Shaping a minibinder against a Calicophoron daubneyi fatty-acid binding domain

An isoleucine sits on the strands of this binding site, a hydrophobic side chain among threonine, histidine and charged neighbours. It belongs to the target, a lipocalin/cytosolic fatty-acid binding domain-containing protein from Calicophoron daubneyi.

Target sequence: MSKFAGTWKFVSNENLEELLTAIGMNEDFIAKSRDDKPTMIIAVSDNDIHMRTEGWTGNLDENLTFDVCSEHKLPSGETYQVTITKESDTRMKAVFTGTATPGHTIYEIRGNELHVSTTAGGVTGKSIFVKS

The starting binder, a helical miniprotein of 94 residues: GPEEELEKLFDKYDKYFSIFFKQNQTKEEEKLVEKKGKKAKKEILKKVKKLIEKYGDKAAKEVYENVEEAKNLGDVYVGYYAAKIVLGKIKRRQ

Predicted starting complex, target first:
């Protein structure tokens, strides 16, 4: 089983509000995010990955194939493209483009923790999750 | 077919997955998702076993083994999506 597979419960974040501001989120969204403790759920088989985030700011479901660019839609209706690459058994990188604030997210397994770092709009925000 | 059966199974448990993933549950909700988790585990194992019997697929056997170790409804959710991925790959090979 992939080390990424499982239910991941929120521990902490760093620079979240600065990141959300840099990518153009409004004040109401940022306020909701401040106290949010999202859950990430990841399922993997071979080169396909299902990622679900459950939170107060909304739920997100993504179905991706490693190294295949796919188109996705924000709740606003704006589209963007994502390519996720497996760099190792404990590290993967998602690059997103076709949006006003392109960037990337690094997913890294460190023991029983999932470290998620997003860089966009010149700002890096980080979230830490623990396996449930 | 097997794909429709997996989707029907997911639809049956969809609201309980949502309850399980909430940040806060009542004591009643906790008991409910524990009970539903045990039931869902049995049903998904049955469906994955049929895939193994029909196709003999190595990845389906791995999904079965992982779901056997599931301890909660979240683990069952992971197993469902892994099974769906495997079935899609089997169908593309044929």
């Amino acid at each position: 089983m992939s080390k990424f597979a499982g239910t991941w419960k929120f521990v902490s974040n760093e620079n979240l509000e600065e990141l959300l501001t840099a990518i153009g989120m409004n004040e109401d969204f940022i306020a909701k995010s401040r106290d949010d403790k999202p859950t990430m759920i990841i399922a993997v088989s071979d080169n396909d990955i299902h990622m679900r985030t459950e939170g107060w700011t909304g739920n997100l479901d993504e179905n991706l194939t490693f190294d295949v660019c796919s188109e996705h839609k924000l709740p606003s209706g704006e589209t963007y493209q994502v390519t996720i690459t497996k760099e190792s058994d404990t590290r993967m990188k998602a690059v997103f483009t076709g949006t006003a604030t392109p960037g990337h997210t690094i997913y890294e397994i460190r023991g029983n923790e999932l470290h998620v770092s997003t860089t966009a709009g010149g700002v890096t925000g980080k979230s830490i999750f623990v396996k449930s | 077919g097997p794909e429709e059966e997996l989707e029907k199974l997911f639809d049956k448990y969809d609201k309980y997955f949502s309850i399980f993933f909430k940040q806060n549950q009542t004591k009643e909700e906790e008991k409910l998702v524990e009970k539903k988790g045990k039931k869902a585990k049995k049903e998904i194992l049955k469906k994955v076993k049929k895939l193994i019997e029909k196709y003999g697929d190595k990845a389906a056997k791995e999904v079965y083994e992982n779901v056997e170790e599931a301890k909660n409804l979240g683990d069952v959710y992971v197993g469902y999506y892994a099974a769906k991925i495997v079935l899609g790959k089997i169908k593309r090979r044929q």

All structures and binding outcomes here are computed predictions, with no measurement of affinity behind them. Each candidate makes replacements in the parent, the best binder so far, and they carry forward only if that candidate becomes the new parent.

Problem 1. The binder's loop residue Gln23 hydrogen-bonds to target Asp36, Trp56 and the Lys37 backbone, and rests against Lys37 and Trp56. How does p.Gln23Tyr fare?

Solution. It comes out behind in the prediction, with no reliable placement on the target. A rigid ring probably cannot reproduce the hydrogen bonds of a flexible amide.

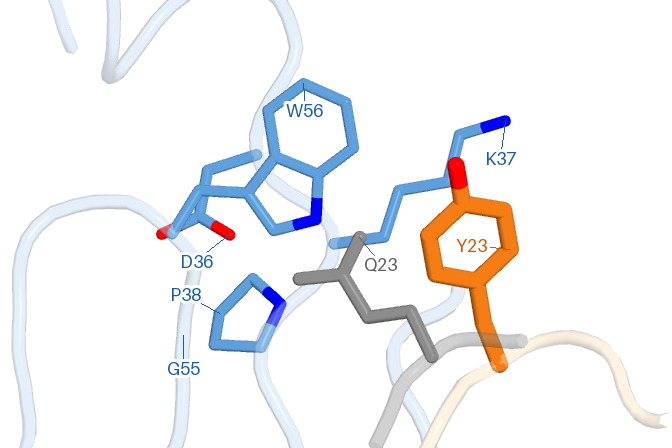
The p.Gln23Tyr replacement, with the old side chain gray, the new one orange, and target residues, including Asp36, Lys37 and Trp56, blue. Only one of the repeated predictions is pictured each time, with dashes for its possible hydrogen bonds; a bond that most other predictions lack is treated as absent in the text.

Problem 2. What happens when p.Gln23Ile puts a branched hydrocarbon in the same spot beside target Lys37 and Trp56?

Solution. The replacement is predicted to be damaging, and the bound arrangement is uncertain. Isoleucine's side chain makes no hydrogen bonds, which suggests that packing alone is not enough here.

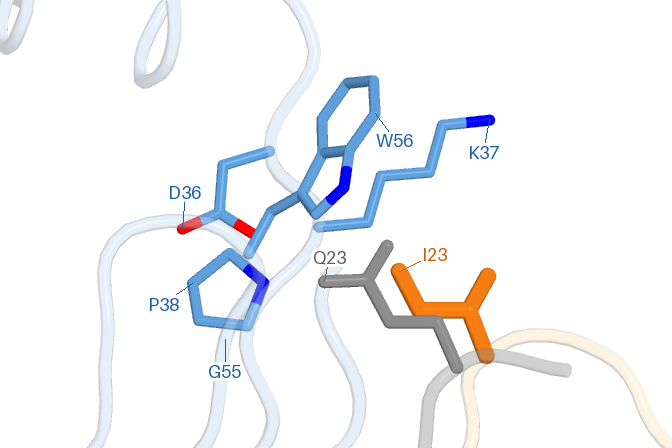
The p.Gln23Ile replacement near target Asp36, Lys37 and Trp56.

Problem 3. Binder Phe21, in helix 1, lies against target Thr7, Ile41 and Glu54. Binder Lys89, in helix 4, forms salt bridges with target Asp46 and Asp48 and hydrogen-bonds to the Ser45 backbone. What do p.Phe21Asp and p.Lys89Tyr do together?

Solution. This candidate falls far behind in the prediction and finds no convincing way to dock. Aspartate may repel target Glu54, and tyrosine lacks the charge for salt bridges, but their effects cannot be separated.

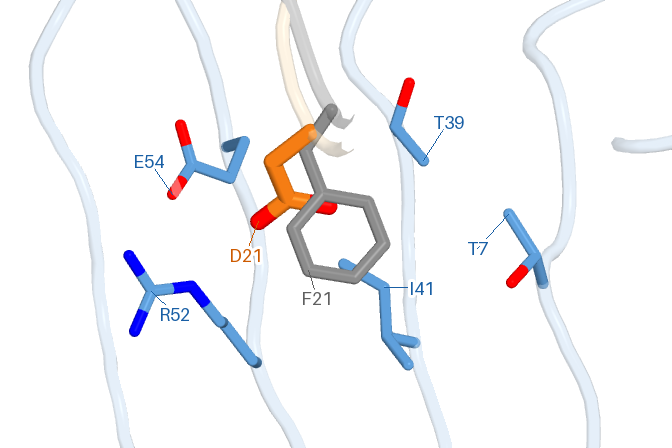
The p.Phe21Asp replacement, laid onto the parent's pose, near target Thr7, Ile41 and Glu54.

Problem 4. In binder helix 4, Gly74 grazes target Thr7, and Tyr81 leans on target His50. What follows from p.Gly74Leu with p.Tyr81Gln?

Solution. The pair is predicted to be severely damaging, leaving no trustworthy model of the complex. Leucine may crowd a close approach, glutamine may sacrifice useful ring packing, or both.

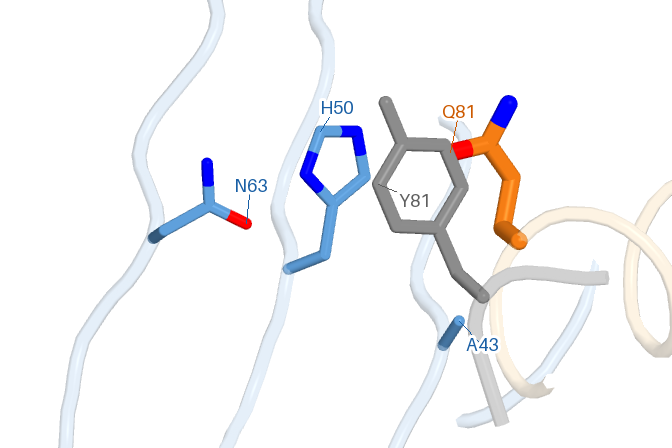
The p.Tyr81Gln replacement with target Ala43, His50 and Asn63.

Problem 5. Neither Ile44 in binder helix 2 nor Ala59 in helix 3 touches the target consistently. Do p.Ile44Leu and p.Ala59Leu matter?

Solution. Together they come out ahead in the prediction, and both enter the new parent. Leu59 reaches target Asp46, Leu44 still has no steady contact, and binder Tyr77 stops packing against target Arg52. The longer side chain at 59 may extend the interface, though either leucine could also act through the binder's own packing.

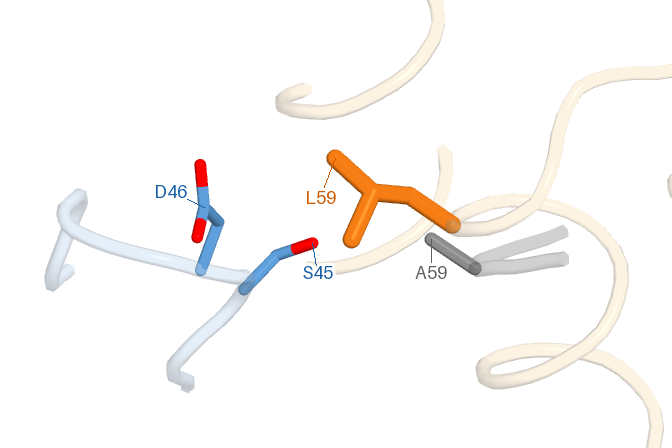
The p.Ala59Leu replacement beside target Ser45 and Asp46.

Problem 6. Asn72, in a binder loop, just brushes the target's terminal Ser132. What is the effect of p.Asn72Tyr?

Solution. The prediction puts it far behind, without a dependable binding position. The ring may be too bulky, or the loop may need a backbone shape that asparagine adopts more easily.

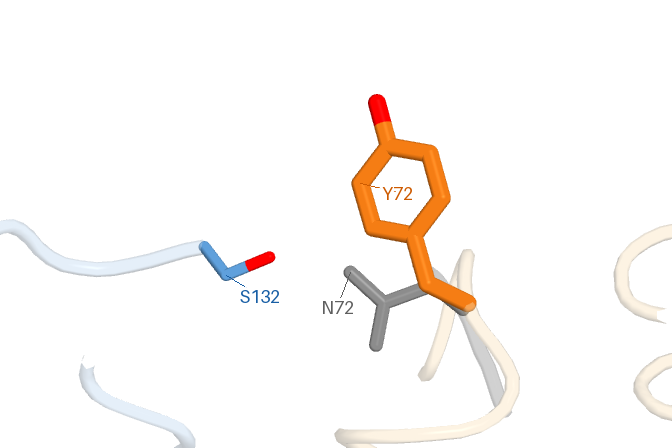
The p.Asn72Tyr replacement next to target Ser132.

Problem 7. Val78, in binder helix 4, covers target Gly6 and Ala43. How does p.Val78Pro compare?

Solution. It is predicted to be damaging, and no clear docking emerges. Proline lacks the backbone amide hydrogen used in helical bonding, so it may distort the helix where valine fits over these small residues.

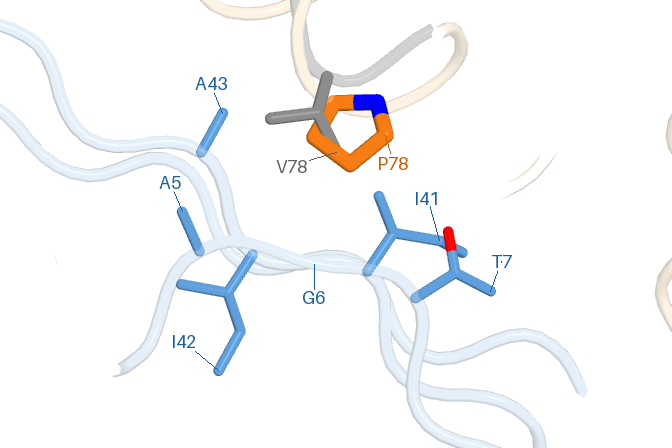
The p.Val78Pro replacement with target Gly6, Ile41 and Ala43.

Problem 8. Binder Tyr81 sets its ring against target His50. What does p.Tyr81His change?

Solution. The replacement is predicted to be tolerated, finishing about level, and the parent keeps tyrosine. His81 still meets target His50, although binder Phe20 loses its packing against target Thr7. A smaller aromatic ring apparently does much the same job.

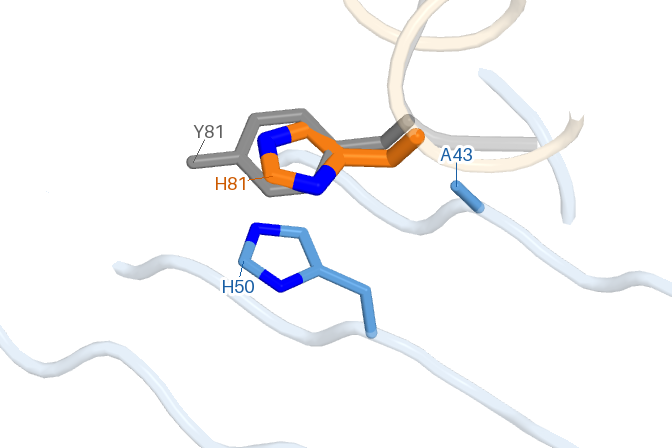
The p.Tyr81His replacement beside target Ala43 and His50.

Problem 9. Binder Gly74 lightly touches target Thr7, while binder Lys89 pairs with target Asp46 and Asp48. What comes of combining p.Gly74Asn and p.Lys89Tyr?

Solution. The candidate lands far behind in the prediction and cannot be placed with confidence. Lost charge pairing and added bulk at 74 are both plausible causes, and neither is tested alone.

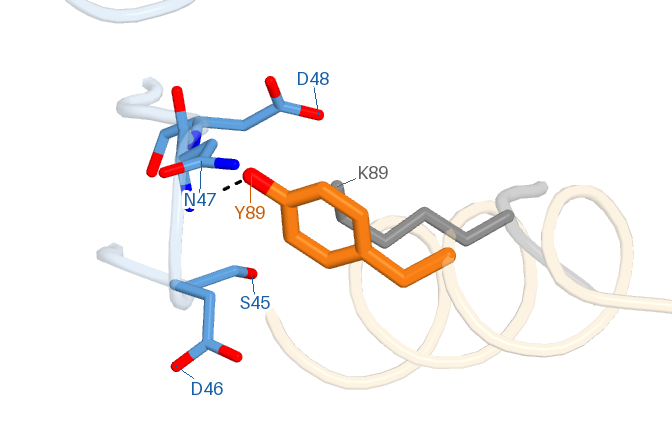
The p.Lys89Tyr replacement near target Ser45, Asp46, Asn47 and Asp48.

Problem 10. In this parent, Gln23 hydrogen-bonds to target Asp36 and the Lys37 backbone, and contacts target Trp56. Where does p.Gln23Phe leave the design?

Solution. It ends up behind in the prediction, with its binding geometry unresolved. As with tyrosine and isoleucine, losing a slender polar side chain is the likely cost.

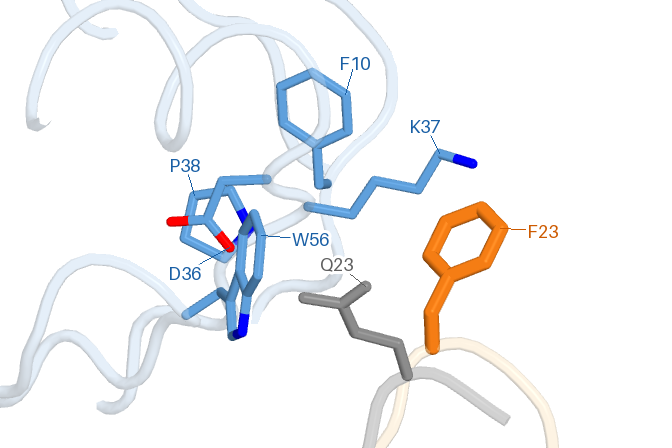
The p.Gln23Phe replacement with target Asp36, Lys37 and Trp56.

Problem 11. Tyr77, in binder helix 4, presses on target Ile41. What results from the smaller side chain of p.Tyr77Val?

Solution. It is predicted to be strongly advantageous, and Val77 joins the parent. Valine keeps the Ile41 contact, and binder Tyr81 now reaches that target residue too. Binder Phe20 shifts its packing from target Thr7 to Ser132, binder Phe21 trades a backbone hydrogen bond to target Thr39 for packing there, and binder Gln23 loses its bond to target Asp36. A compact hydrophobic residue probably lets its neighbours settle more closely around the isoleucine.

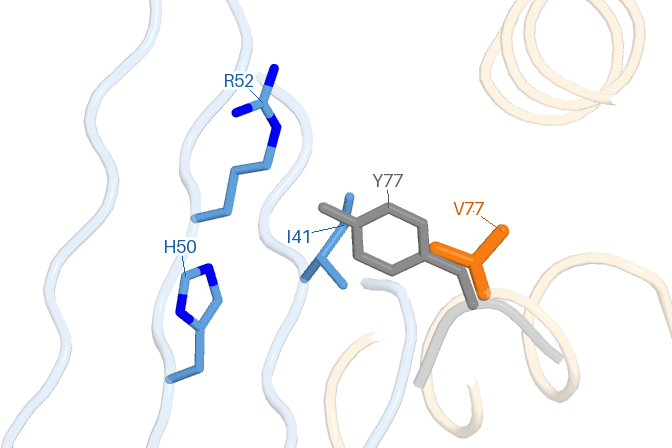
The p.Tyr77Val replacement near target Ile41, His50 and Arg52.

Problem 12. Ser18, in binder helix 1, has no lasting contact with the target. How does p.Ser18Gln turn out?

Solution. It comes out far behind in the prediction. Gln18 only skims target Arg52 and Glu54. Binder Lys22 loses a backbone hydrogen bond to target Lys9, while binder Gln23 gains a bond to the target's Lys37 backbone. The longer side chain may nudge helix 1, but these contacts hardly explain so large a drop.

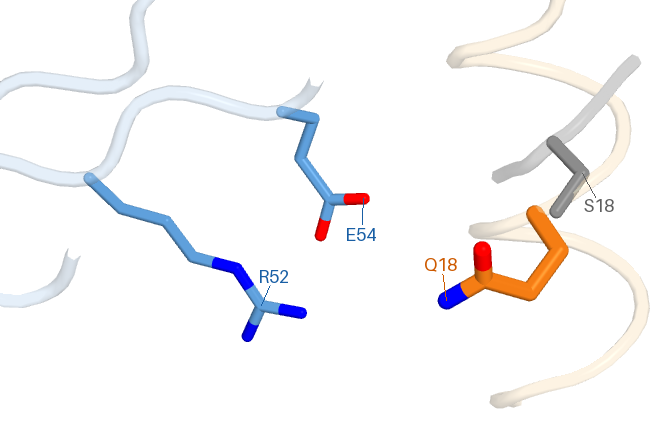
The p.Ser18Gln replacement with target Arg52 and Glu54.

Problem 13. Ile85, in binder helix 4, nestles among target Ala43, Val44, Ser45, Asp48, Ile49 and His50. What does p.Ile85Met do?

Solution. The change is predicted to be very damaging. Methionine keeps those contacts except Ile49. Binder Gln23 gains hydrogen bonds, but the binder loses its packing against target Ser132 and hydrogen bonds to target Lys9 and Asn47. This patch seems to favor isoleucine's branched shape as well as its hydrophobicity.

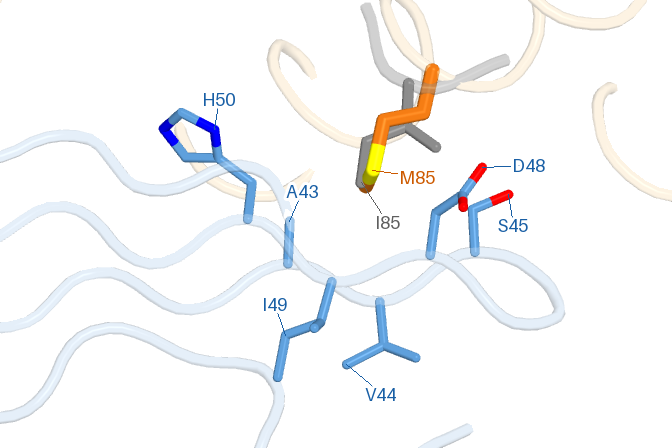
The p.Ile85Met replacement among target Ala43, Ser45, Asp48, Ile49 and His50.

Problem 14. Binder Gln23 now simply rests on target Lys37, and binder Val78 on target Gly6 and Ala43. How do p.Gln23Met and p.Val78Thr fare together?

Solution. They trail far behind in the prediction, yielding no credible bound structure. Threonine may bury an unpaired hydroxyl, and methionine removes the loop's amide; either could be responsible.

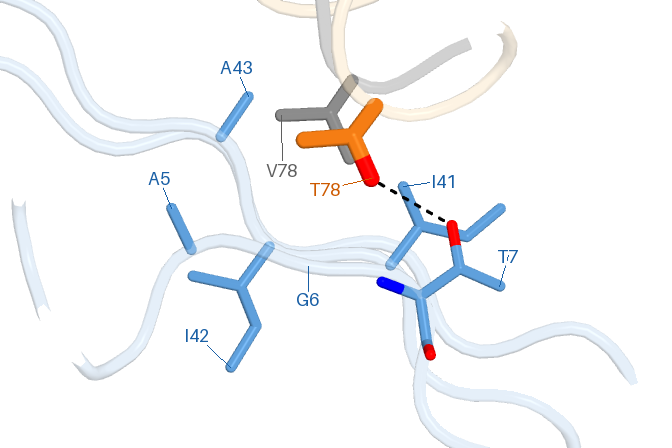
The p.Val78Thr replacement near target Gly6, Ile41 and Ala43.

Problem 15. Binder Val77 sits against target Ile41. What happens with the similarly sized, polar side chain of p.Val77Asn?

Solution. It is predicted to be highly damaging. Asn77 scarcely reaches Ile41, and binder Ile85 loses contact with target His50. Valine's advantage over tyrosine therefore seems to depend on being both small and nonpolar.

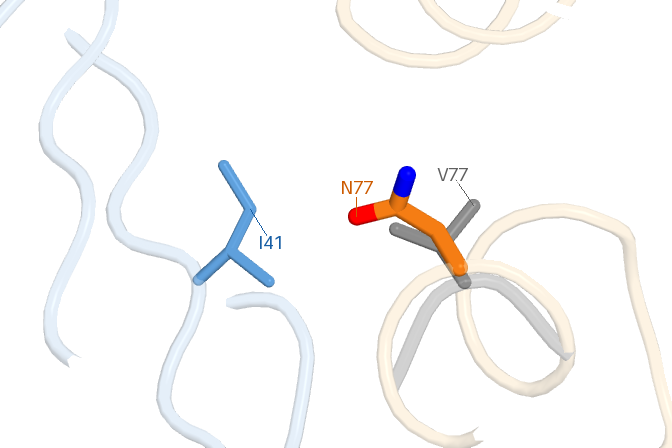
The p.Val77Asn replacement beside target Ile41.

Problem 16. Binder Ile85 spans the target strands bearing Ala43 and His50. How does p.Ile85Thr, which keeps a branch near the backbone, compare?

Solution. The candidate is far behind in the prediction, with no assured fit to the target. Threonine is shorter and more polar. Taken with methionine, it suggests that this position needs shape and hydrophobic bulk together.

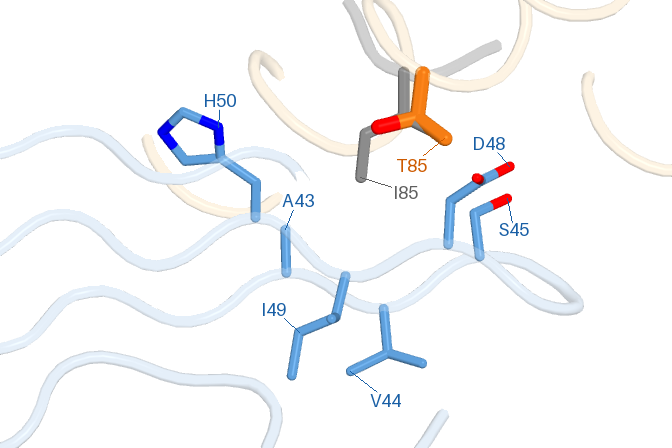
The p.Ile85Thr replacement with target Ala43, Ser45, Asp48, Ile49 and His50.

Problem 17. Phe20, in binder helix 1, touches target Ser132 and bonds through its backbone to target Lys9, which the binder's loop residue Gln25 grazes. What do p.Phe20Leu and p.Gln25Met bring?

Solution. The combination is predicted to be severely damaging. Neither new residue holds a target contact, and binder Lys22 and Lys89 lose hydrogen bonds to target Lys9 and Asn47, although binder Gln23 gains others. Removing the ring may loosen this end of helix 1, but the methionine could also contribute.

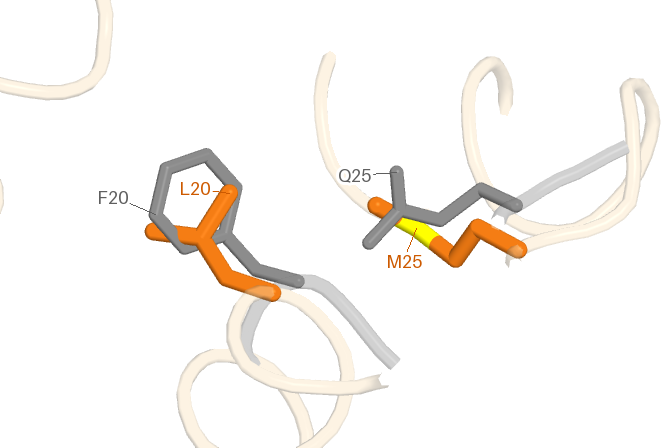
The p.Phe20Leu and p.Gln25Met replacements, with the old binder laid onto the new pose and no target residue near enough to draw.

Problem 18. Binder Phe21 lies across target Thr7, Thr39 and Ile41, and Arg92 in binder helix 4 forms a salt bridge with target Asp48. What is the result of p.Phe21Tyr with p.Arg92Ile?

Solution. This pair comes out far behind in the prediction. Tyr21 keeps the ring's contacts and adds target Glu54, while Ile92 has no steady partner. Along helix 4, Val77, Ile85 and Lys89 lose their respective contacts with target Ile41, His50 and Asn47. The missing salt bridge or the added hydroxyl may shift the binder.

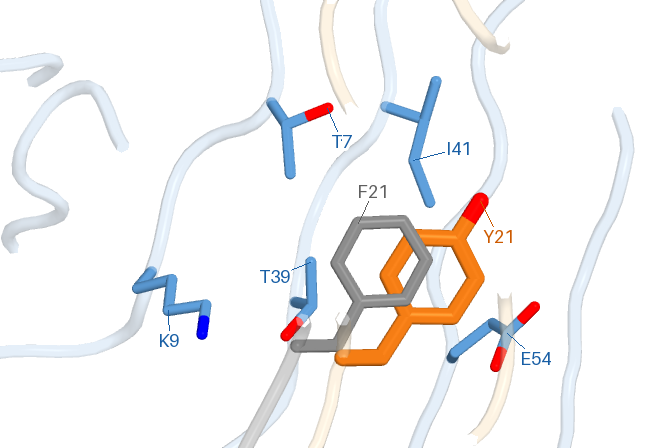
The p.Phe21Tyr replacement near target Thr7, Thr39, Ile41 and Glu54.

Problem 19. What happens when p.Phe21Lys exchanges that same ring on target Thr7, Thr39 and Ile41 for a flexible, positively charged chain?

Solution. It is predicted to be advantageous and is carried forward. Lys21 keeps the Thr39 contact and forms a salt bridge with target Glu54. Binder Phe17 takes over target Thr7 and Ile41, and binder Phe20 also reaches Thr7, though binder Lys89 loses its bond to target Asn47. The likely gain is a charge pair, added while neighbouring rings maintain the packing.

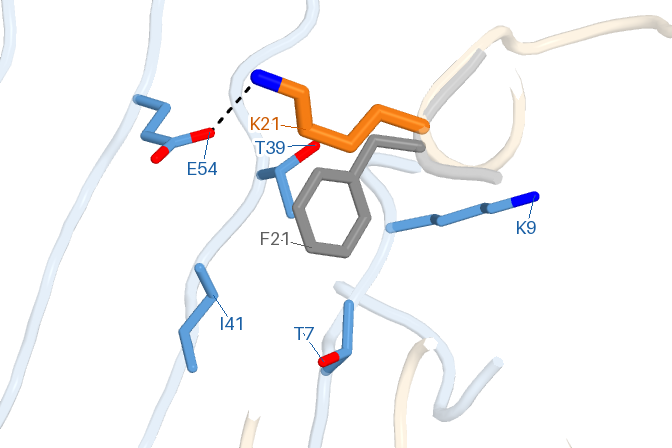
The p.Phe21Lys replacement near target Thr7, Thr39, Ile41 and Glu54.

The best design overall carries p.Phe21Lys, p.Ile44Leu, p.Ala59Leu and p.Tyr77Val. It comes out far ahead of the start in the prediction, with a confidently modelled interface.

Final sequence: GPEEELEKLFDKYDKYFSIFKKQNQTKEEEKLVEKKGKKAKKELLKKVKKLIEKYGDKLAKEVYENVEEAKNLGDVVVGYYAAKIVLGKIKRRQ

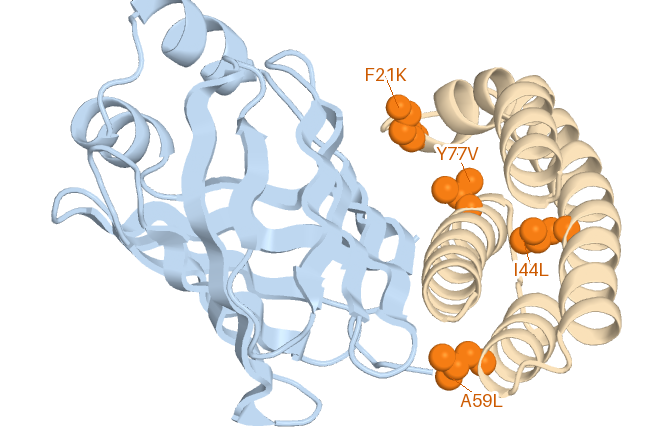
The whole final complex, with the target pale blue, the binder pale orange, and side chains that differ from the start as orange spheres.

The predictions favor a binder that lays closely fitted hydrophobic side chains across the target's strands. Helix 4 supplies a small nonpolar residue at 77 for target Ile41, valine at 78 over target Gly6 and Ala43, a tyrosine or histidine ring at 81 against target His50, and isoleucine at 85. Helix 1 adds phenylalanines at 17 and 20 around target Thr7.

At the edges they favor positive charges facing acids: binder Lys21 with target Glu54, and binder Lys89 with target Asp46 and Asp48. Glutamine is preferred at binder position 23, and the leucines at 44 and 59 help as a pair. In the binder, the predictions argue against tyrosine or asparagine at 77, proline at 78, methionine or threonine at 85, aromatic or branched hydrophobic residues at 23, glutamine at 18 and tyrosine at 72. Keeping Phe20, Gly74, Lys89 and Arg92 also looks prudent, though that evidence comes only from paired replacements.